Client: My target is the UPF0102 protein E2O35_02035 from Pseudomonadota, possibly just one domain of it: MSSTSVFKRFVPAIVGAEFEKNTERYLNKCGLRTVCRNYRCRGGEIDLVMADGEFIVFVEVRYRRDHRHGTPFESITRVKQKRIIRAASHFLAVNPDFAERPCRFDAVGVSYIDQRVQYDWITAAFST

My starting design is an antibody Fv: VH: DVQLKQSGPGLVQPSQSLSITCTVSGFPVRYYPVHWVRQSPGKGLEWLGVIISDFIQYYNAAFISRLTISKDNSKSQVFFKMNSLQANDTGIYYCGRYGGYRHMAYWGQGTSVTVSS VL: DIQMTQTTSSLSASLGDRVTISCRASQDISNYLNWYQQKPDGTVKLLIYYASNLLSGVPSRFSGSGSGTDYSLTISNLEQEDIATYFCQQYYSSTRTFGGGTKLEIK

How does it sit?

Consultant: The structures and outcomes here are all computed, and none is measured. Numbering is sequential along each chain, not by an antibody scheme.

Heavy-chain CDR-H2 covers a largely hydrophobic patch, with I52, F55 and I56 against target residues including I85, L92 and F105, while heavy-chain Y58 hydrogen-bonds to target S89. Heavy-chain Y31 lies against a target strand. Target E100 takes a hydrogen bond from heavy-chain H35 and a salt bridge from light-chain R96.

Client: How does the mutant with heavy-chain S53→K and D54→P bind compared with this baseline?

Consultant: It is predicted to bind far more weakly, so the baseline stays. In CDR-H2, S53 grazes target C103 and F105, and D54 has no steady contact. The mutant has no reliable pose. Lysine may crowd the interface, or proline may distort the loop.

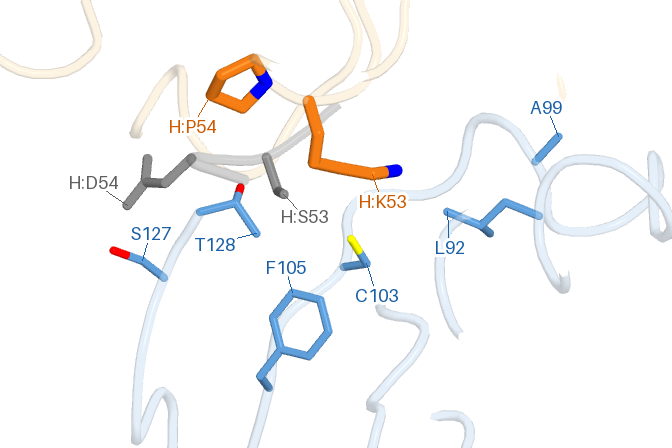
Heavy-chain S53→K and D54→P near target C103 and F105, with old side chains gray, new ones orange and target residues blue. The close-ups each come from a single predicted structure, whose polar contacts are dashed; some don't hold up in repeat predictions, and the text doesn't count them.

Client: Do heavy-chain R30→Q and R102→K make a better binder?

Consultant: Yes, predicted better, and this becomes the baseline. Neither arginine has a steady target contact. Afterward, Q30 in CDR-H1 just brushes target A124, and K102 in CDR-H3 still has no partner. The contacts do not explain the gain.

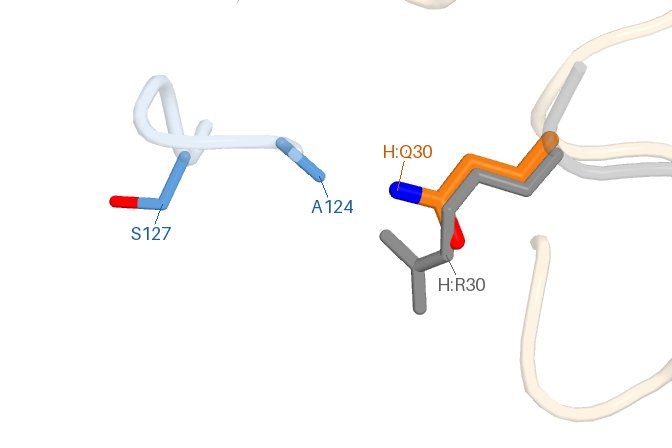
Heavy-chain R30→Q near target A124 and S127.

Client: Are heavy-chain Y32→N and F55→Y deleterious?

Consultant: Yes, severely so in the prediction, and both are dropped. Heavy-chain Y32 hydrogen-bonds to target E54 and rests on P102, while heavy-chain F55 nestles among target I85, F105, F126, S127 and T128. The mutant cannot be placed confidently. Losing one ring or burying a hydroxyl on the other could be responsible.

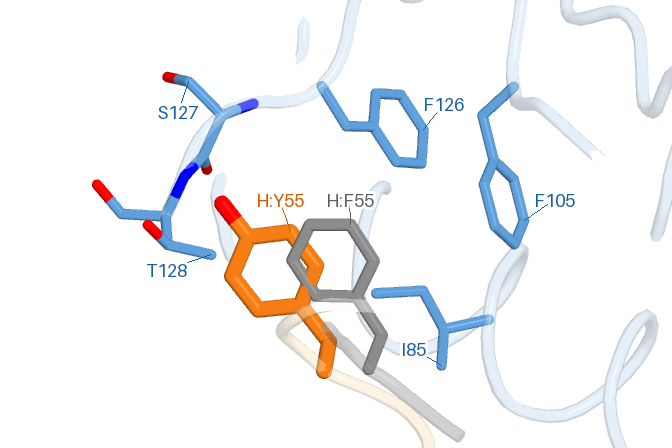
Heavy-chain F55→Y, overlaid on the earlier pose, among target I85, F105 and F126.

Client: How does light-chain Y32→F with Y91→T compare?

Consultant: Modelled binding is much weaker, so the baseline holds. These tyrosines, in CDR-L1 and CDR-L3, both lean on target P96, and Y32 also hydrogen-bonds to target D97. No dependable pose emerges. Phenylalanine lacks the hydroxyl and threonine offers the proline less surface, and either might matter.

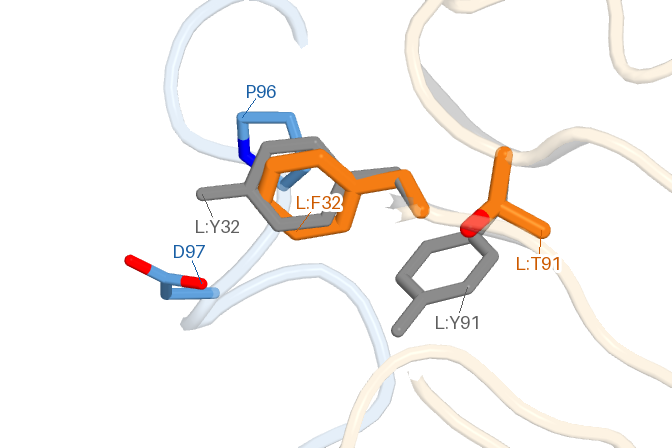
Light-chain Y32→F and Y91→T, overlaid on the earlier pose, beside target P96 and D97.

Client: Is heavy-chain Y31→L with D54→L an improvement?

Consultant: No, it is predicted far worse and is discarded. Heavy-chain Y31 lies against target F55 and R104 and makes a backbone hydrogen bond with C103. In this baseline, heavy-chain D54 touches target T128. The mutant's placement is uncertain, but leucine may be a poor substitute for a flat ring along the strand.

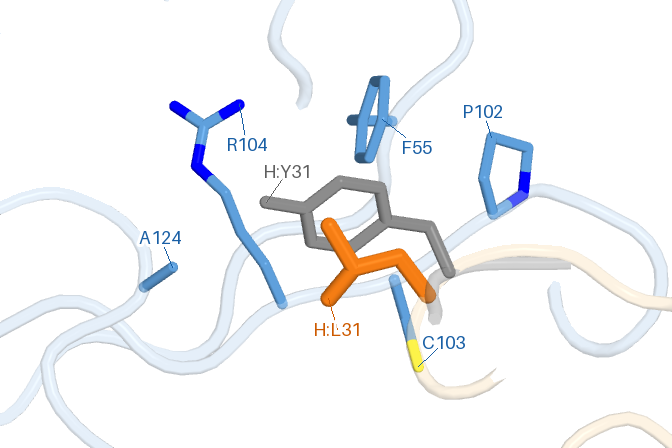
Heavy-chain Y31→L near target F55, C103 and R104.

Client: Do heavy-chain G100→F and light-chain Y32→R harm binding?

Consultant: No, they are predicted to help, and both join the baseline. The CDR-H3 glycine only skims target E100, whereas phenylalanine spreads across target E54, E100, R101 and P102. The light-chain arginine keeps the contact with target P96 and replaces the hydrogen bond to D97 with a salt bridge. Added surface, charge pairing or both could account for the gain.

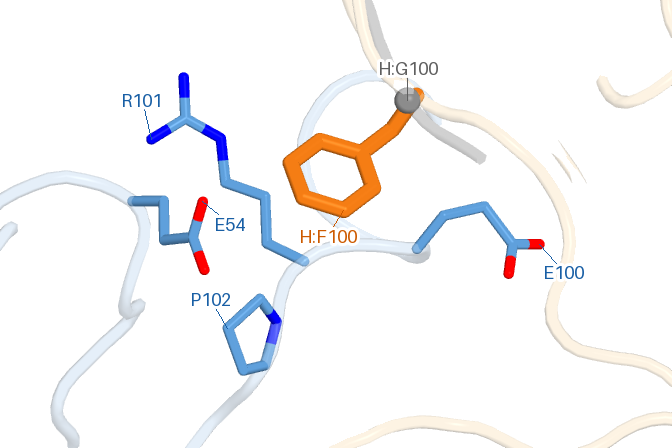
Heavy-chain G100→F beside target E54, E100, R101 and P102.

Client: What happens with light-chain Y92→F and R96→S?

Consultant: Computed binding falls sharply, so neither stays. In CDR-L3, Y92 hardly reaches target P96, but R96 pairs with target E100. The mutant has no trustworthy pose. Leaving that glutamate without its positive partner is the likelier cause, though the two mutations are not separated.

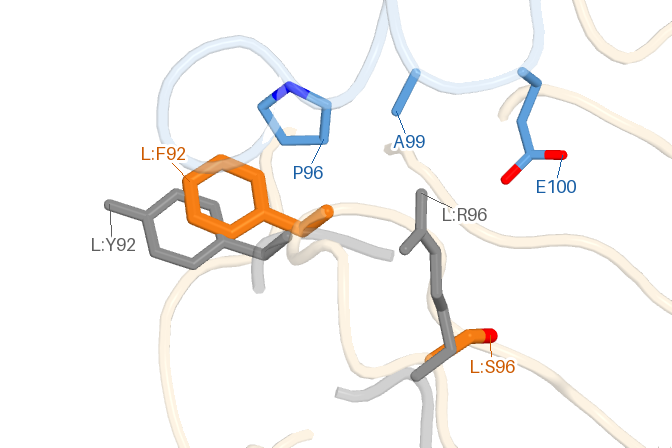
Light-chain R96→S and Y92→F near target P96, A99 and E100.

Client: Is the mutant with heavy-chain F100→L and Y101→V the better binder?

Consultant: No, predicted worse, and the baseline stands. Leucine keeps target E54, R101 and P102 but loses E100, and valine gives up the tyrosine's faint touch on target R101. Heavy-chain H35 also stops packing against target E100. A looser fit around that glutamate may outweigh a new hydrogen bond from heavy-chain Y58 to the target A93 backbone.

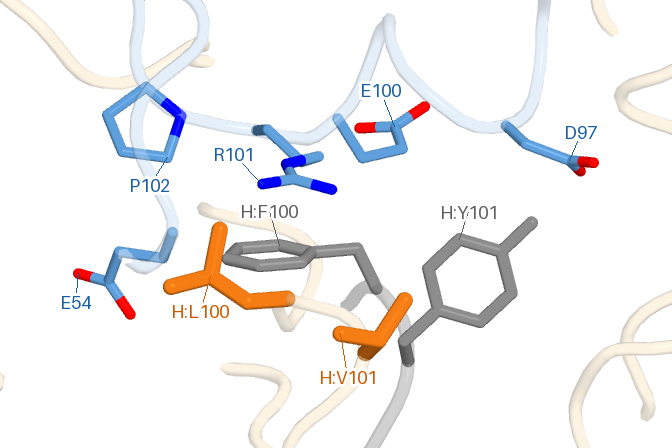
Heavy-chain F100→L and Y101→V near target E54, E100 and R101.

Client: Are heavy-chain F55→N and G99→R damaging?

Consultant: Yes, the predicted loss is large, and they are set aside. The phenylalanine fills the patch around target I85, F105 and F126, and the glycine grazes target E100. With no credible mutant pose, I can only infer that asparagine is too small and polar, or that arginine lacks room despite its complementary charge.

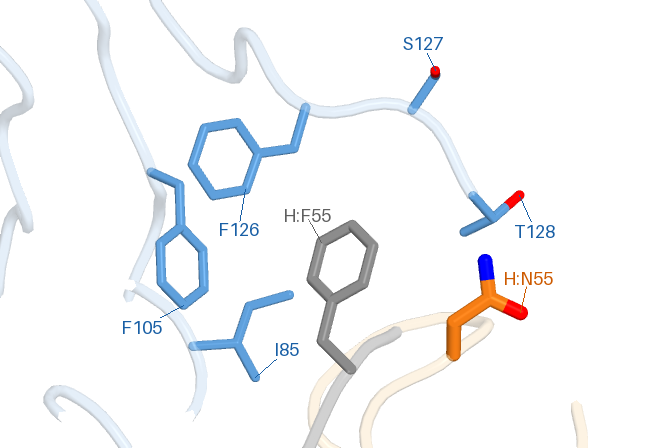
Heavy-chain F55→N, overlaid on the earlier pose, among target I85, F105 and F126.

Client: How does heavy-chain Y31→E with I56→L fare?

Consultant: It is expected to bind far more weakly and is not kept. The baseline has the tyrosine on target F55 and R104, and the isoleucine on target A88 and S89. The mutant's contacts are unresolved. Glutamate sacrifices the ring, and leucine's different branching may fit the helix poorly.

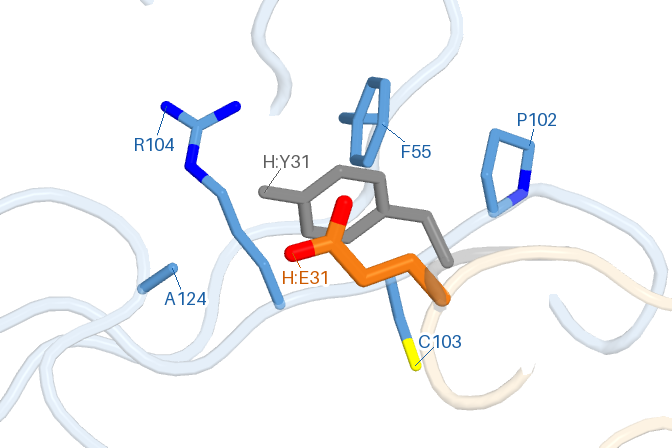
Heavy-chain Y31→E near target F55, C103 and R104.

Client: Does heavy-chain Y31→L with F100→W beat the baseline?

Consultant: No, predicted far worse, so nothing changes. The ring against target F55 and R104 goes, while the one against target E54 and E100 to P102 grows, and no convincing pose results. Both mutants with Y31→L fare badly, which casts suspicion on it, but tryptophan may also be too bulky.

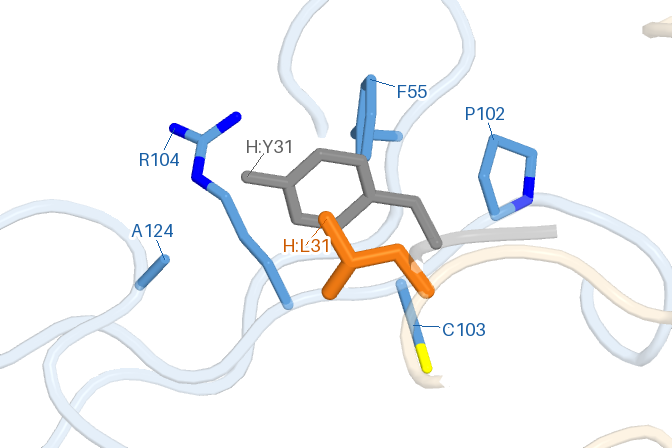
Heavy-chain Y31→L beside target F55, P102 and R104.

Client: Do heavy-chain Y32→F and P33→R hurt?

Consultant: Yes, predicted binding suffers greatly, and both are rejected. In CDR-H1, Y32 now rests on target P102 and P33 on target E100. The mutant cannot be positioned reliably. Replacing a compact, rigid proline with arginine is the more drastic change and may disrupt the loop's fit.

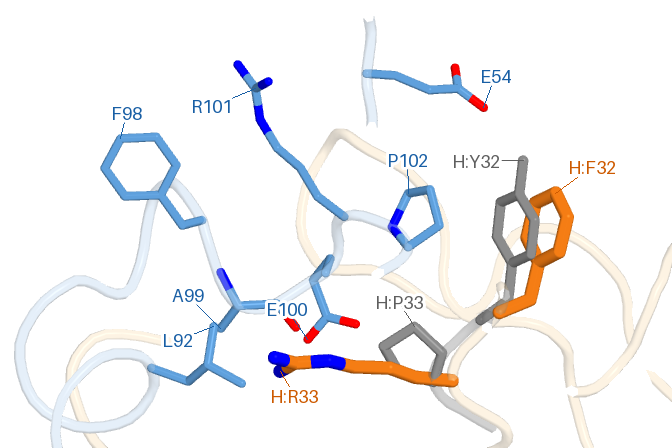
Heavy-chain P33→R and Y32→F, overlaid on the earlier pose, near target E54, E100 and P102.

Client: How does heavy-chain Y58→W with light-chain Y92→K bind?

Consultant: More tightly, by prediction, making it the new baseline. The heavy-chain tyrosine hydrogen-bonds to the side chain and backbone of target S89. Tryptophan still bonds to S89 and also lies across target L92, A93 and A99. Light-chain position 92 stays peripheral, brushing target A93 as well as P96. Broader hydrophobic packing is a plausible reason, although the lysine may contribute.

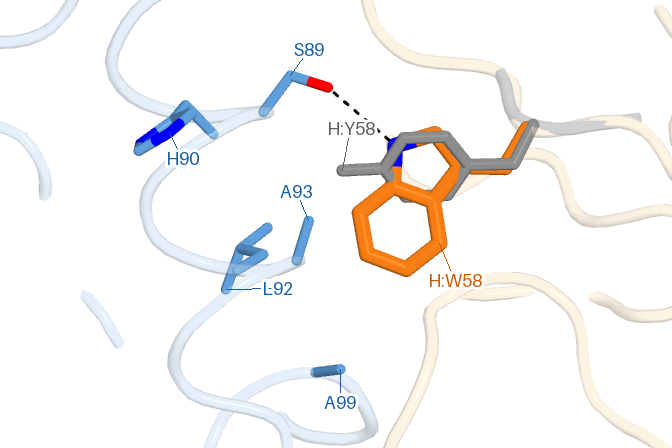
Heavy-chain Y58→W beside target S89, L92, A93 and A99.

Client: Is heavy-chain F55→H with light-chain Y91→D better?

Consultant: No, it is predicted much worse and is left behind. Histidine retains target I85, F105 and F126 but loses S127 and T128. Aspartate only grazes target A93 and P96, where tyrosine packs against P96. Heavy-chain H35 and F100 also lose their packing on target E100, and heavy-chain H103 its hydrogen bond to target E54. The smaller, more polar side chains may loosen the wider interface.

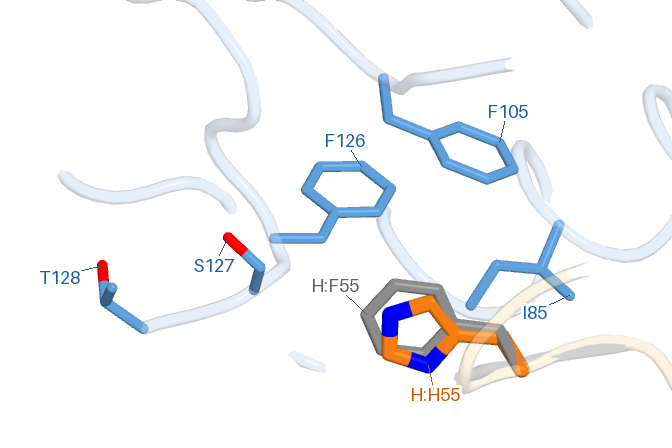
Heavy-chain F55→H among target I85, F105, F126, S127 and T128.

Client: Are heavy-chain Y31→F and F100→D deleterious?

Consultant: No, the pair is predicted neutral, and the baseline is retained. Heavy-chain F31 preserves the tyrosine's contacts and adds target A124, suggesting the hydroxyl is dispensable. Aspartate gives up the broad packing at position 100 and merely skims target E100 and R101. Either that packing matters less than it appears, or F31 compensates.

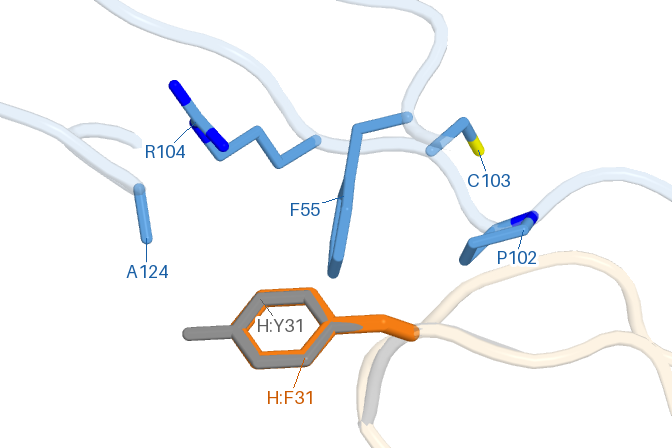
Heavy-chain Y31→F near target F55, R104 and A124.

Client: How does heavy-chain I56→L with light-chain S94→N compare?

Consultant: Its computed binding is far weaker, so neither is adopted. Leucine keeps target S89 but loses A88, while asparagine adds a faint touch on target P96 to serine's on A93. Heavy-chain F55 loses target S127, and heavy-chain H35 and F100 stop packing against target E100. Altered branching may shift the fit, consistent with the other I56→L mutant, though neither isolates it.

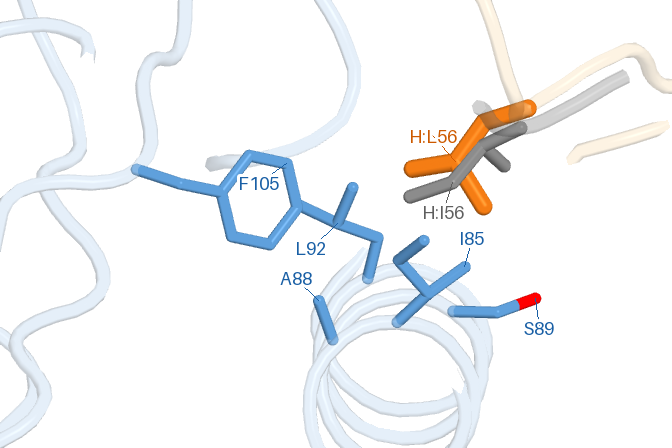
Heavy-chain I56→L near target A88 and S89.

Client: Which design comes out best overall?

Consultant: The one carrying heavy-chain R30→Q, Y58→W, G100→F and R102→K with light-chain Y32→R and Y92→K. It has a confidently modelled interface and is predicted to bind far better than the start: VH: DVQLKQSGPGLVQPSQSLSITCTVSGFPVQYYPVHWVRQSPGKGLEWLGVIISDFIQWYNAAFISRLTISKDNSKSQVFFKMNSLQANDTGIYYCGRYGFYKHMAYWGQGTSVTVSS VL: DIQMTQTTSSLSASLGDRVTISCRASQDISNRLNWYQQKPDGTVKLLIYYASNLLSGVPSRFSGSGSGTDYSLTISNLEQEDIATYFCQQYKSSTRTFGGGTKLEIK

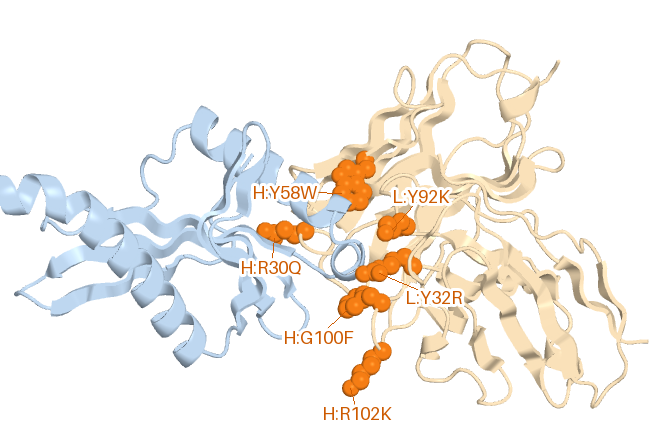
The final complex, with the target pale blue, the binder pale orange and side chains that differ from the start as orange spheres.

Client: What does this target want from a binder?

Consultant: The mutations come in pairs, so lessons about single positions are inferences. On the heavy chain, the predictions favor tyrosine or phenylalanine at 31 along the target strand, phenylalanine at 55 in the hydrophobic patch, and isoleucine at 56 and tryptophan at 58 against the helix. Phenylalanine at 100 adds contact but may be replaceable.

On the light chain, they favor arginines at 32 and 96, facing target D97 and E100, and tyrosine at 91 against target P96.

They argue against trading the rings at heavy-chain 31 and 55 or light-chain 91 for nonaromatic or more polar side chains, and against removing the salt bridge to target E100. They also disfavor long, charged side chains at heavy-chain 33, 53 and 99, where compact residues already meet the target.